Substitutions in a minibinder against an SNF7 family protein

The target, an SNF7 family protein from Rhabditida (possibly a single domain): MMGLFGKKKDPKEQVREMQRKMRAEMRSLDRQVYAIQREEQKVTKEIKEAAKKGDREVCVVLAKSLLQSRKVIHDSCPLL

The starting design, an 86-residue minibinder: DEEEDEDEEEREEEVERRARELSDSNISSIAQFIKSITRLLILAEMIRELLEQGGVDEDDEEEKEELEEIERKIKKFKEAWKSRVQ

A model of the two together, with the target as the first chain:
């Protein structure tokens, strides 16, 4: 009878294991959201600095890169 | 007609390289974000199904509250994602 109790397939243990995985994924997502926001601020700052220097070509290329990123995000929205 | 093109071509190449690096980094971040959200949705559904099969017990309330908090966070993650579309 002891063999049945030495179990990894207990439904309660399965839920606890899945909850641990969910918490780890939530922490990872918090970091990813923060990183996305930081990257956007960095690009915006780079565009501002290029504009101060009068580097019109730099501004256009960086803005193009930002728009390309938005297109990828927009195309992925239906998945969410 | 004085031409000062010697550095302009090199500057253009540097700017193009930086733009490509930013674009590649953003695409990788987007893929990872979608992957993480998909995993969370799958895990949440699996837990919900296990709780329904187990019936009502005393630990049910704590697990229910955690599921609701996770759904709230998923909604916030979707909103943060949408703000980048603007």
């Amino acid at each position: 009878m002891m063999g049945l109790f030495g179990k990894k397939k207990d439904p309660k243990e399965q839920v606890r294991e899945m909850q641990r995985k969910m918490r780890a994924e939530m922490r990872s997502l918090d970091r990813q959201v923060y990183a996305i926001q930081r990257e956007e601020q960095k690009v915006t700052k780079e565009i501002k600095e290029a504009a101060k220097k009068g580097d019109r070509e730099v501004c256009v290329v960086l803005a193009k890169s930002l728009l390309q990123s938005r297109k990828v995000i927009h195309d992925s929205c239906p998945l969410l | 007609d004085e031409e000062e093109d010697e550095d302009e071509e090199e500057r253009e190449e540097e700017v193009e390289r930086r733009a490509r690096e930013l674009s590649d980094s953003n695409i990788s971040s987007i893929a990872q974000f979608i992957k993480s959200i998909t995993r969370l949705l799958i895990l949440a559904e699996m837990i919900r199904e296990l709780l329904e099969q187990g019936g009502v017990d005393e630990d049910d309330e704590e697990e229910k509250e955690e599921l609701e908090e996770i759904e709230r966070k998923i909604k916030k993650f979707k909103e943060a994602w949408k703000s980048r579309v603007q």

The site was almost entirely helical. One stretch of the target presented nonpolar V15, M18, M22, M26, L29 and I36 among charged and polar neighbours, and another ran from V58 and V61 to I73 and L80. The binder met them with two helices. All structures and binding outcomes here were computed, not measured. Each step was compared with the baseline, the best design up to that point.

1. Here is the takeaway for L40→I with I70→V: predicted binding improved. On the binder's first helix, I40 kept leucine's contacts with target E25, M26 and L29 but left M22. On the second, V70 kept target M22 and left M26. Binder E66 gained packing on target M22, and binder R84 a salt bridge with target E40. The compact, branched side chains may have let the helices settle better, though neither was tested alone. Both entered the baseline.

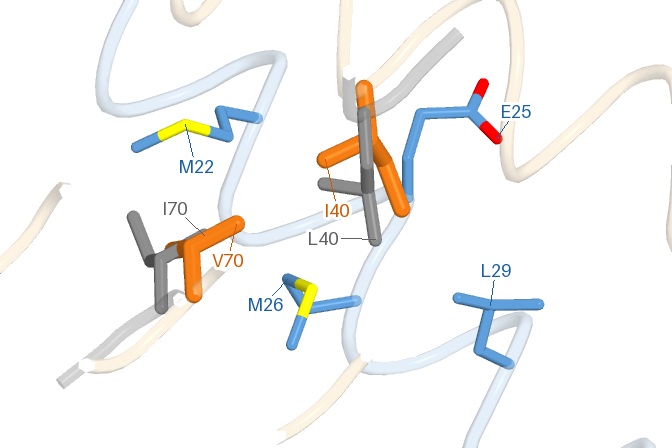
L40→I and I70→V beside target M22, E25, M26 and L29, with old side chains gray, new ones orange and target residues blue. Dashes in these pictures mark polar contacts in a single prediction; the text goes by what most predictions agree on, which may be fewer bonds.

2. Where A44→V and F77→W were made, predicted affinity was about preserved. Binder position 44 only grazed target M22 either way. F77, on the second helix, had lain against target M26, L29, D30 and V33, whereas tryptophan reached only V33. A new salt bridge from binder K73 to target D30 may have offset the loss. The baseline stayed.

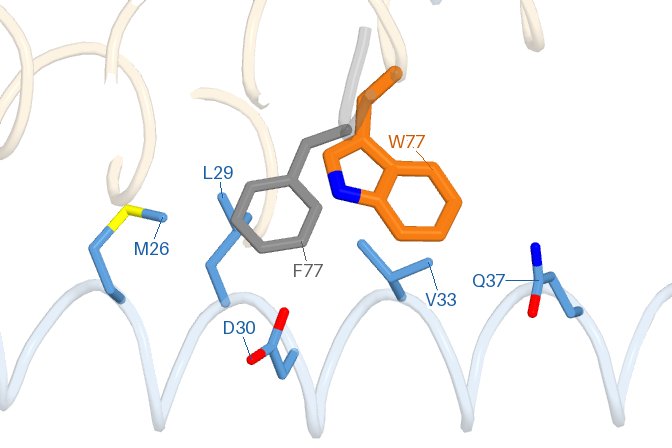
F77→W beside target M26, L29, D30, V33 and Q37.

3. Binding-wise, the variant with F33→R and A44→Y was predicted to be severely impaired. Binder F33 had rested on target L29 and L80, with a backbone hydrogen bond to Q32. The variant could not be placed reliably, so any explanation is inference: arginine may have brought charge into a greasy patch, or tyrosine may have overfilled a space that accepted valine. Both were discarded.

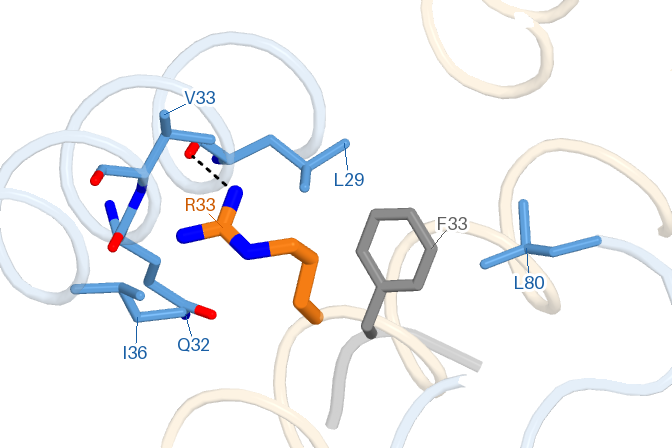
F33→R with target L29, Q32, V33, I36 and L80.

4. I40→F with I47→L was likely a major setback for predicted binding. Binder I40 had sat against target E25, M26 and L29, and binder I47 against target M18, Q19 and M22. Again no trustworthy pose emerged. An aromatic ring may have been too bulky at 40, where leucine and isoleucine had fitted, but the altered branching at 47 could also have mattered. Neither was kept.

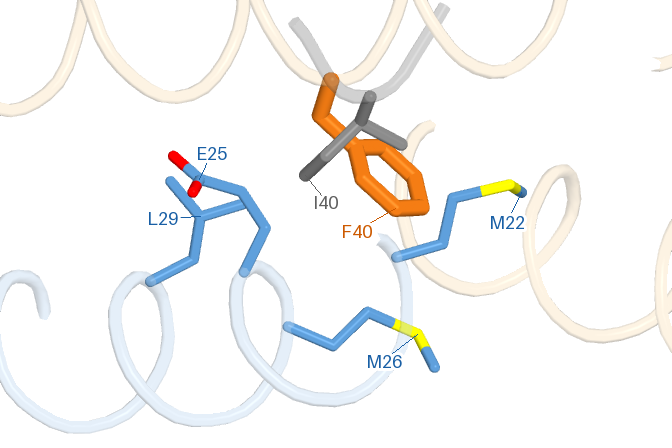
I40→F with target M22, E25, M26 and L29.

5. In a word, the prediction for V15→L with L67→A was worse. Binder V15 had touched target V58 and V61, while leucine touched only V58. Alanine at binder 67 lost leucine's hold on target M22. Binder I47 also left that methionine, although I40 gained it, and binder E66 lost its hydrogen bond to target Q19. Thinner packing around M22 was a plausible cause, and the pair was dropped.

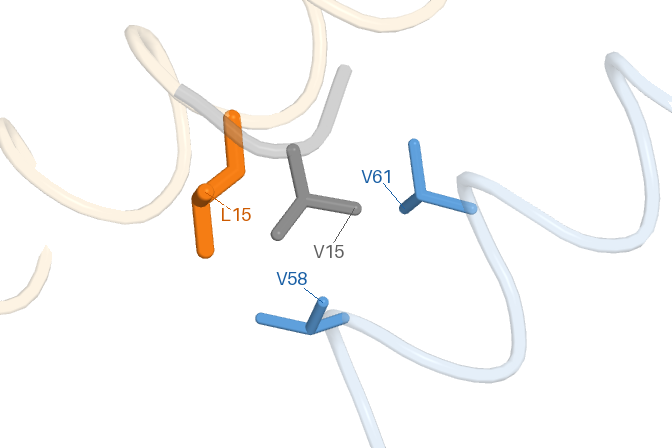
V15→L beside target V58 and V61.

6. The takeaway for F33→L with L50→T was that modelled binding improved. Binder L33 kept target L29 and the backbone bond to Q32, while exchanging L80 for I36. Binder I34 picked up target L80 instead. Near the end of the first helix, T50 touched target P11 and V15, where leucine had touched Q14, V15 and M18. Smaller side chains may have seated the helix more comfortably, but the credit could not be divided. Both were carried forward.

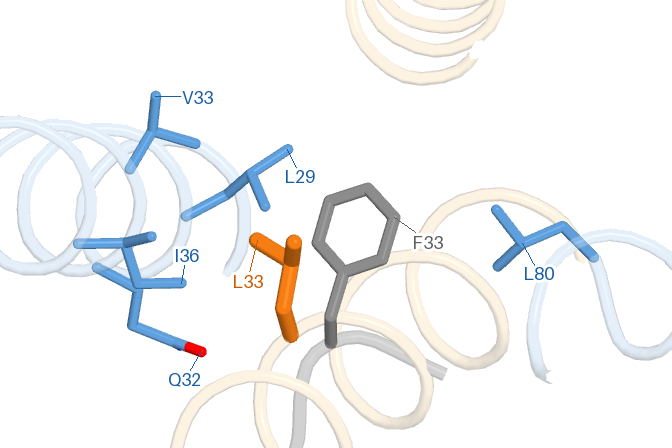
F33→L beside target L29, Q32, V33, I36 and L80.

7. With R39→K and R84→L, computed affinity held roughly level. Binder K39 still leaned on target E25 but lacked arginine's salt bridge. Binder L84, near the chain's end, gave up the bridge to target E40 and merely brushed R70. These charge pairs apparently contributed little, as is common where water competes for them. The baseline was retained.

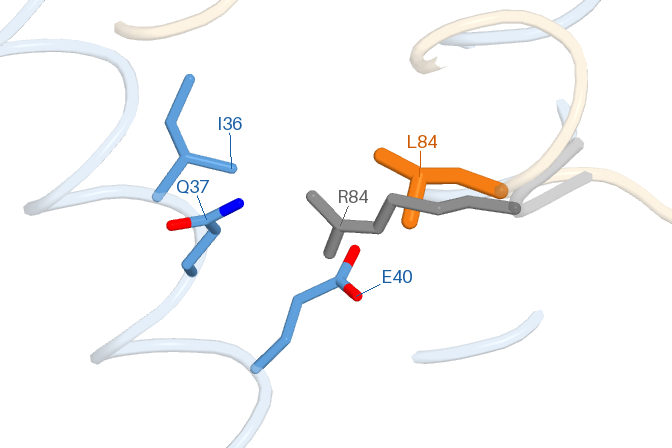
R84→L with target I36, Q37 and E40.

8. In predicted binding, the variant with L33→V and K82→V was essentially unchanged. Binder V33 no longer reached target I36 but kept L29 and the backbone bond to Q32, suggesting that a smaller nonpolar residue sufficed. Binder position 82 touched target C77 with either side chain. Neither substitution was adopted.

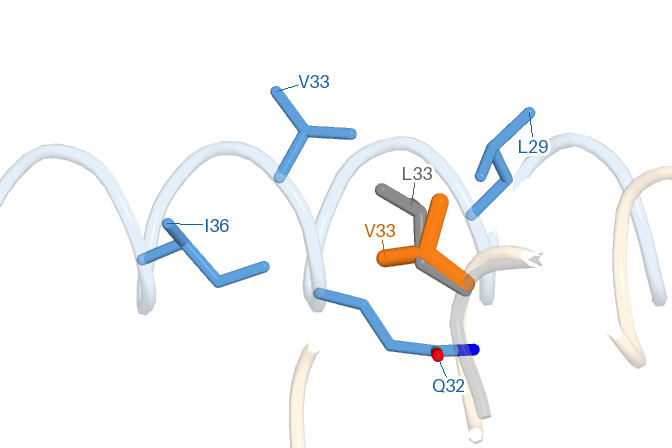
L33→V beside target L29, Q32, V33 and I36.

9. I27→V with L51→M was likely a wash. Shortening binder 27 removed its steady contact with target V72, and methionine at binder 51 only skimmed target V15, on which leucine had packed. Binder T50 gained target M18. The lost contacts seemed peripheral, and the baseline stood.

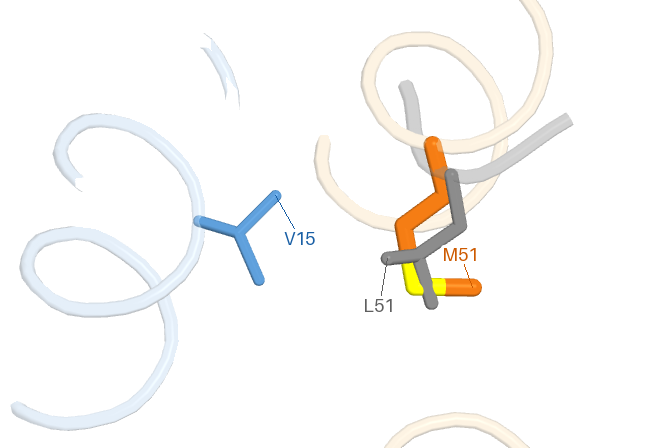
L51→M beside target V15.

10. Summed up in a word, V15→W with A19→N was predicted to be neutral. Binder W15 covered target V58 and V61 as valine had, suggesting room for bulk without much reward. Binder N19 lost alanine's backbone hydrogen bond to target S65 and made only glancing contact with it and V61. The pair was set aside.

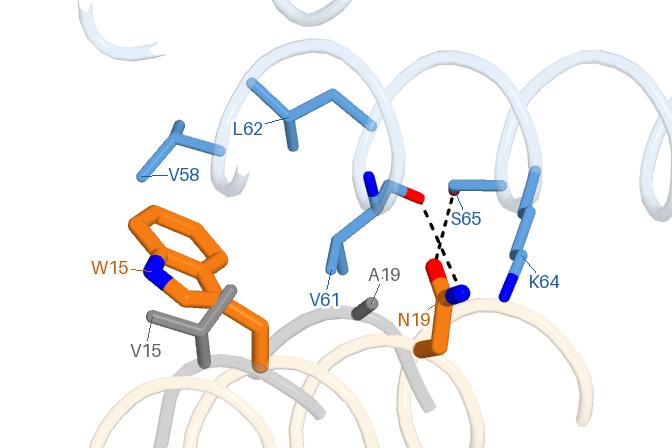
V15→W and A19→N with target V58, V61, L62, K64 and S65.

11. For V15→L with S36→I, the takeaway was better predicted binding. Binder L15 touched target E57 as well as V58 and V61, and binder R11 gained a salt bridge to target E57. Binder S36 had hydrogen-bonded to target E25 and Q32. Isoleucine traded those bonds for packing across target E25, S28, L29 and Q32, showing how polar residues can offer carbon surfaces too. Since V15→L had also appeared in the weaker pair of step 5, S36→I was the likelier contributor, although the backgrounds differed. Both joined the baseline.

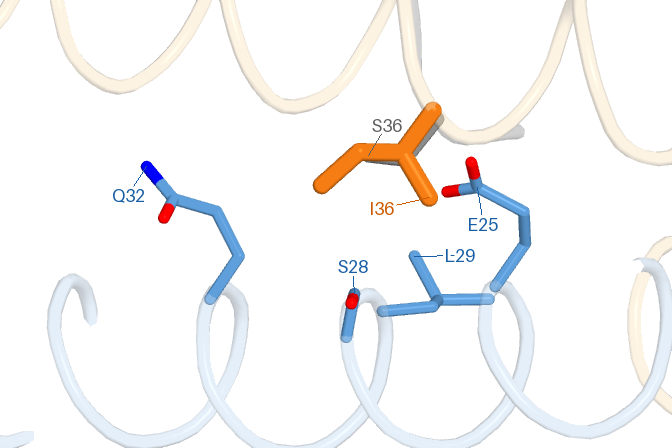
S36→I beside target E25, S28, L29 and Q32.

12. Where L43→N and W81→T were made, predicted affinity fell sharply. Binder L43 had spanned target M18, K21 and M22, but asparagine kept only M22. Binder W81 had bridged target I36, I73 and L80 and hydrogen-bonded to S76, whereas threonine scarcely reached H74. Replacing large nonpolar side chains with small polar ones probably stripped two anchors, in unknown proportion. Both were rejected.

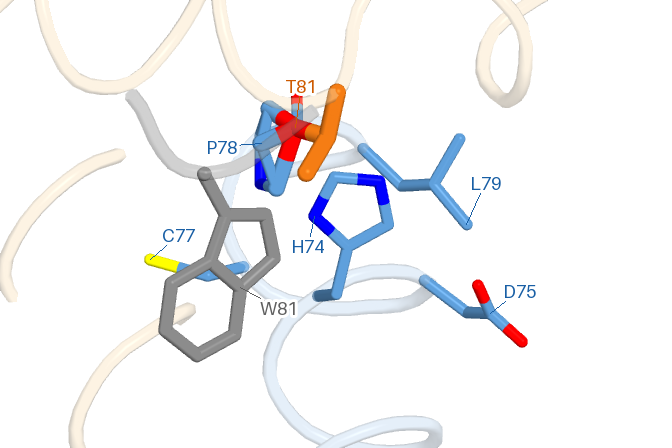
W81→T with target H74, D75, C77, P78 and L79, the old binder laid onto the new pose.

13. As for binding, the variant with S23→V and D59→F was modelled as about the same. Binder V23 replaced a hydrogen bond to target Q68 with packing on S65 and Q68. Binder F59 replaced a salt bridge to target K12 with packing on P11, K12 and V15. Meanwhile binder E66 and L67 slipped off target M22, so gains and losses may have cancelled. The baseline remained.

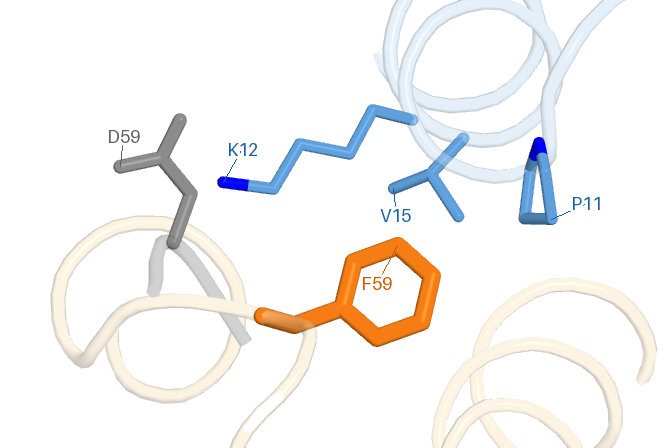
D59→F with target P11, K12 and V15, the old binder laid onto the new pose.

14. S23→E with E66→A was likely a setback. Binder E23 kept the hydrogen bond to target Q68 and added packing there. Binder E66, however, had hydrogen-bonded to target Q19, packed on M22 and paired with R23, and alanine retained only a slight touch on Q19. Binder L67 also left target M22. Losing the versatile glutamate was the more probable cause, and neither substitution was kept.

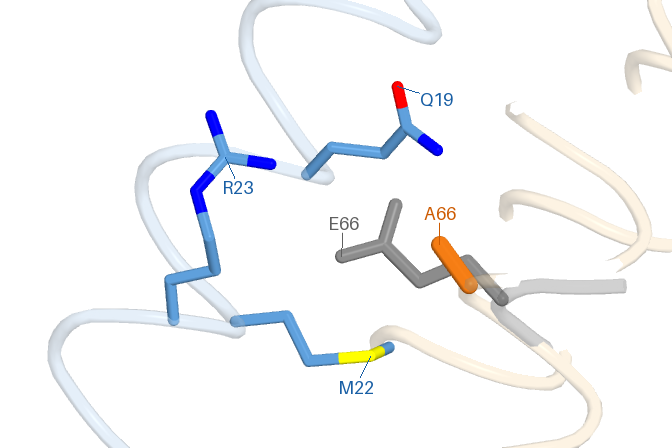
E66→A beside target Q19, M22 and R23.

15. The one-word prediction for D59→Y with V85→L was neutral. Binder Y59 packed on target K12 in place of the salt bridge, again suggesting that this charge pair was replaceable. Binder L85 met the same target residues as valine, I73 and H74, so its extra carbon apparently added little. The baseline was unchanged.

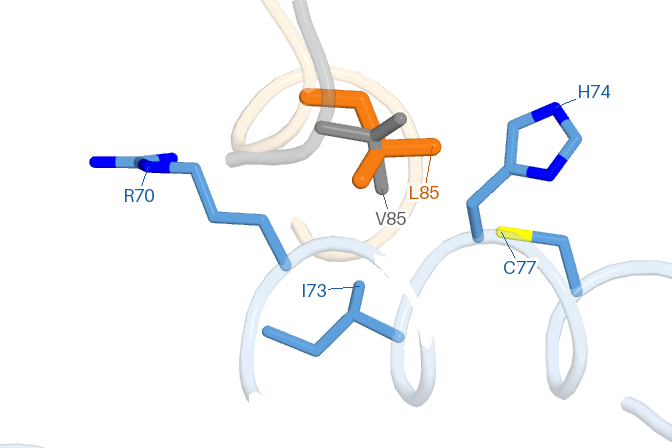
V85→L beside target R70, I73, H74 and C77.

16. The takeaway for R39→H with R84→Y was that predicted binding held steady. Binder H39 still packed on target E25, with a hydrogen bond replacing the salt bridge. Binder R84 had touched target Q37, whereas tyrosine hydrogen-bonded to E40, packed on E40 and I73, and made a backbone bond to R70. The contacts did not explain why this richer network brought no gain. Neither was adopted.

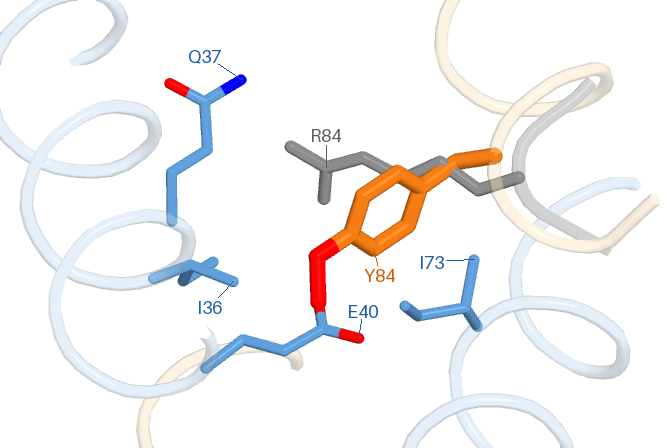
R84→Y beside target I36, Q37, E40 and I73.

The best design came from step 11 and carried V15→L, F33→L, S36→I, L40→I, L50→T and I70→V. It had a confidently modelled interface and was predicted to bind far better than the start.

Its sequence: DEEEDEDEEEREEELERRARELSDSNISSIAQLIKIITRILILAEMIRETLEQGGVDEDDEEEKEELEEVERKIKKFKEAWKSRVQ

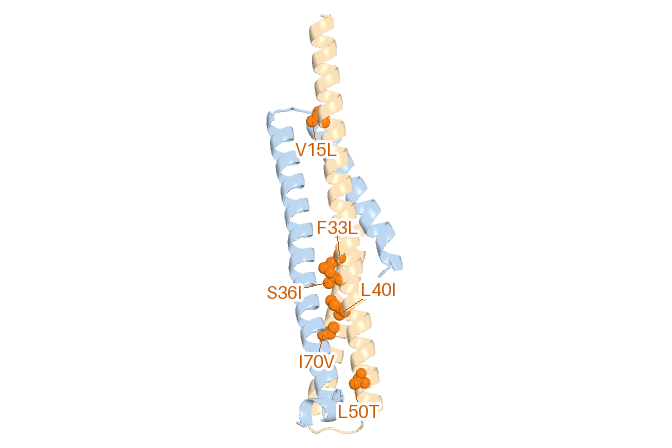
The final complex, with the target pale blue, the binder pale orange and side chains that differ from the start as orange spheres.

The predictions favored medium-sized aliphatic side chains along the target's nonpolar stripe from M18 to I36: binder L33, I36 and I40 around target L29, and binder L43, I47, L67 and V70 around target M22. They also favored keeping binder W81 against target I36, I73 and L80, and binder E66 beside target Q19 and R23. Binder position 15 accepted nonpolar residues of several sizes, while 39, 59 and 84 tolerated losing their salt bridges. Because substitutions came in pairs, the warnings are provisional, but the predictions argued against charge at binder 33, aromatic bulk at 40 or 44, small polar residues at 43 or 81, and alanine at 66 or 67.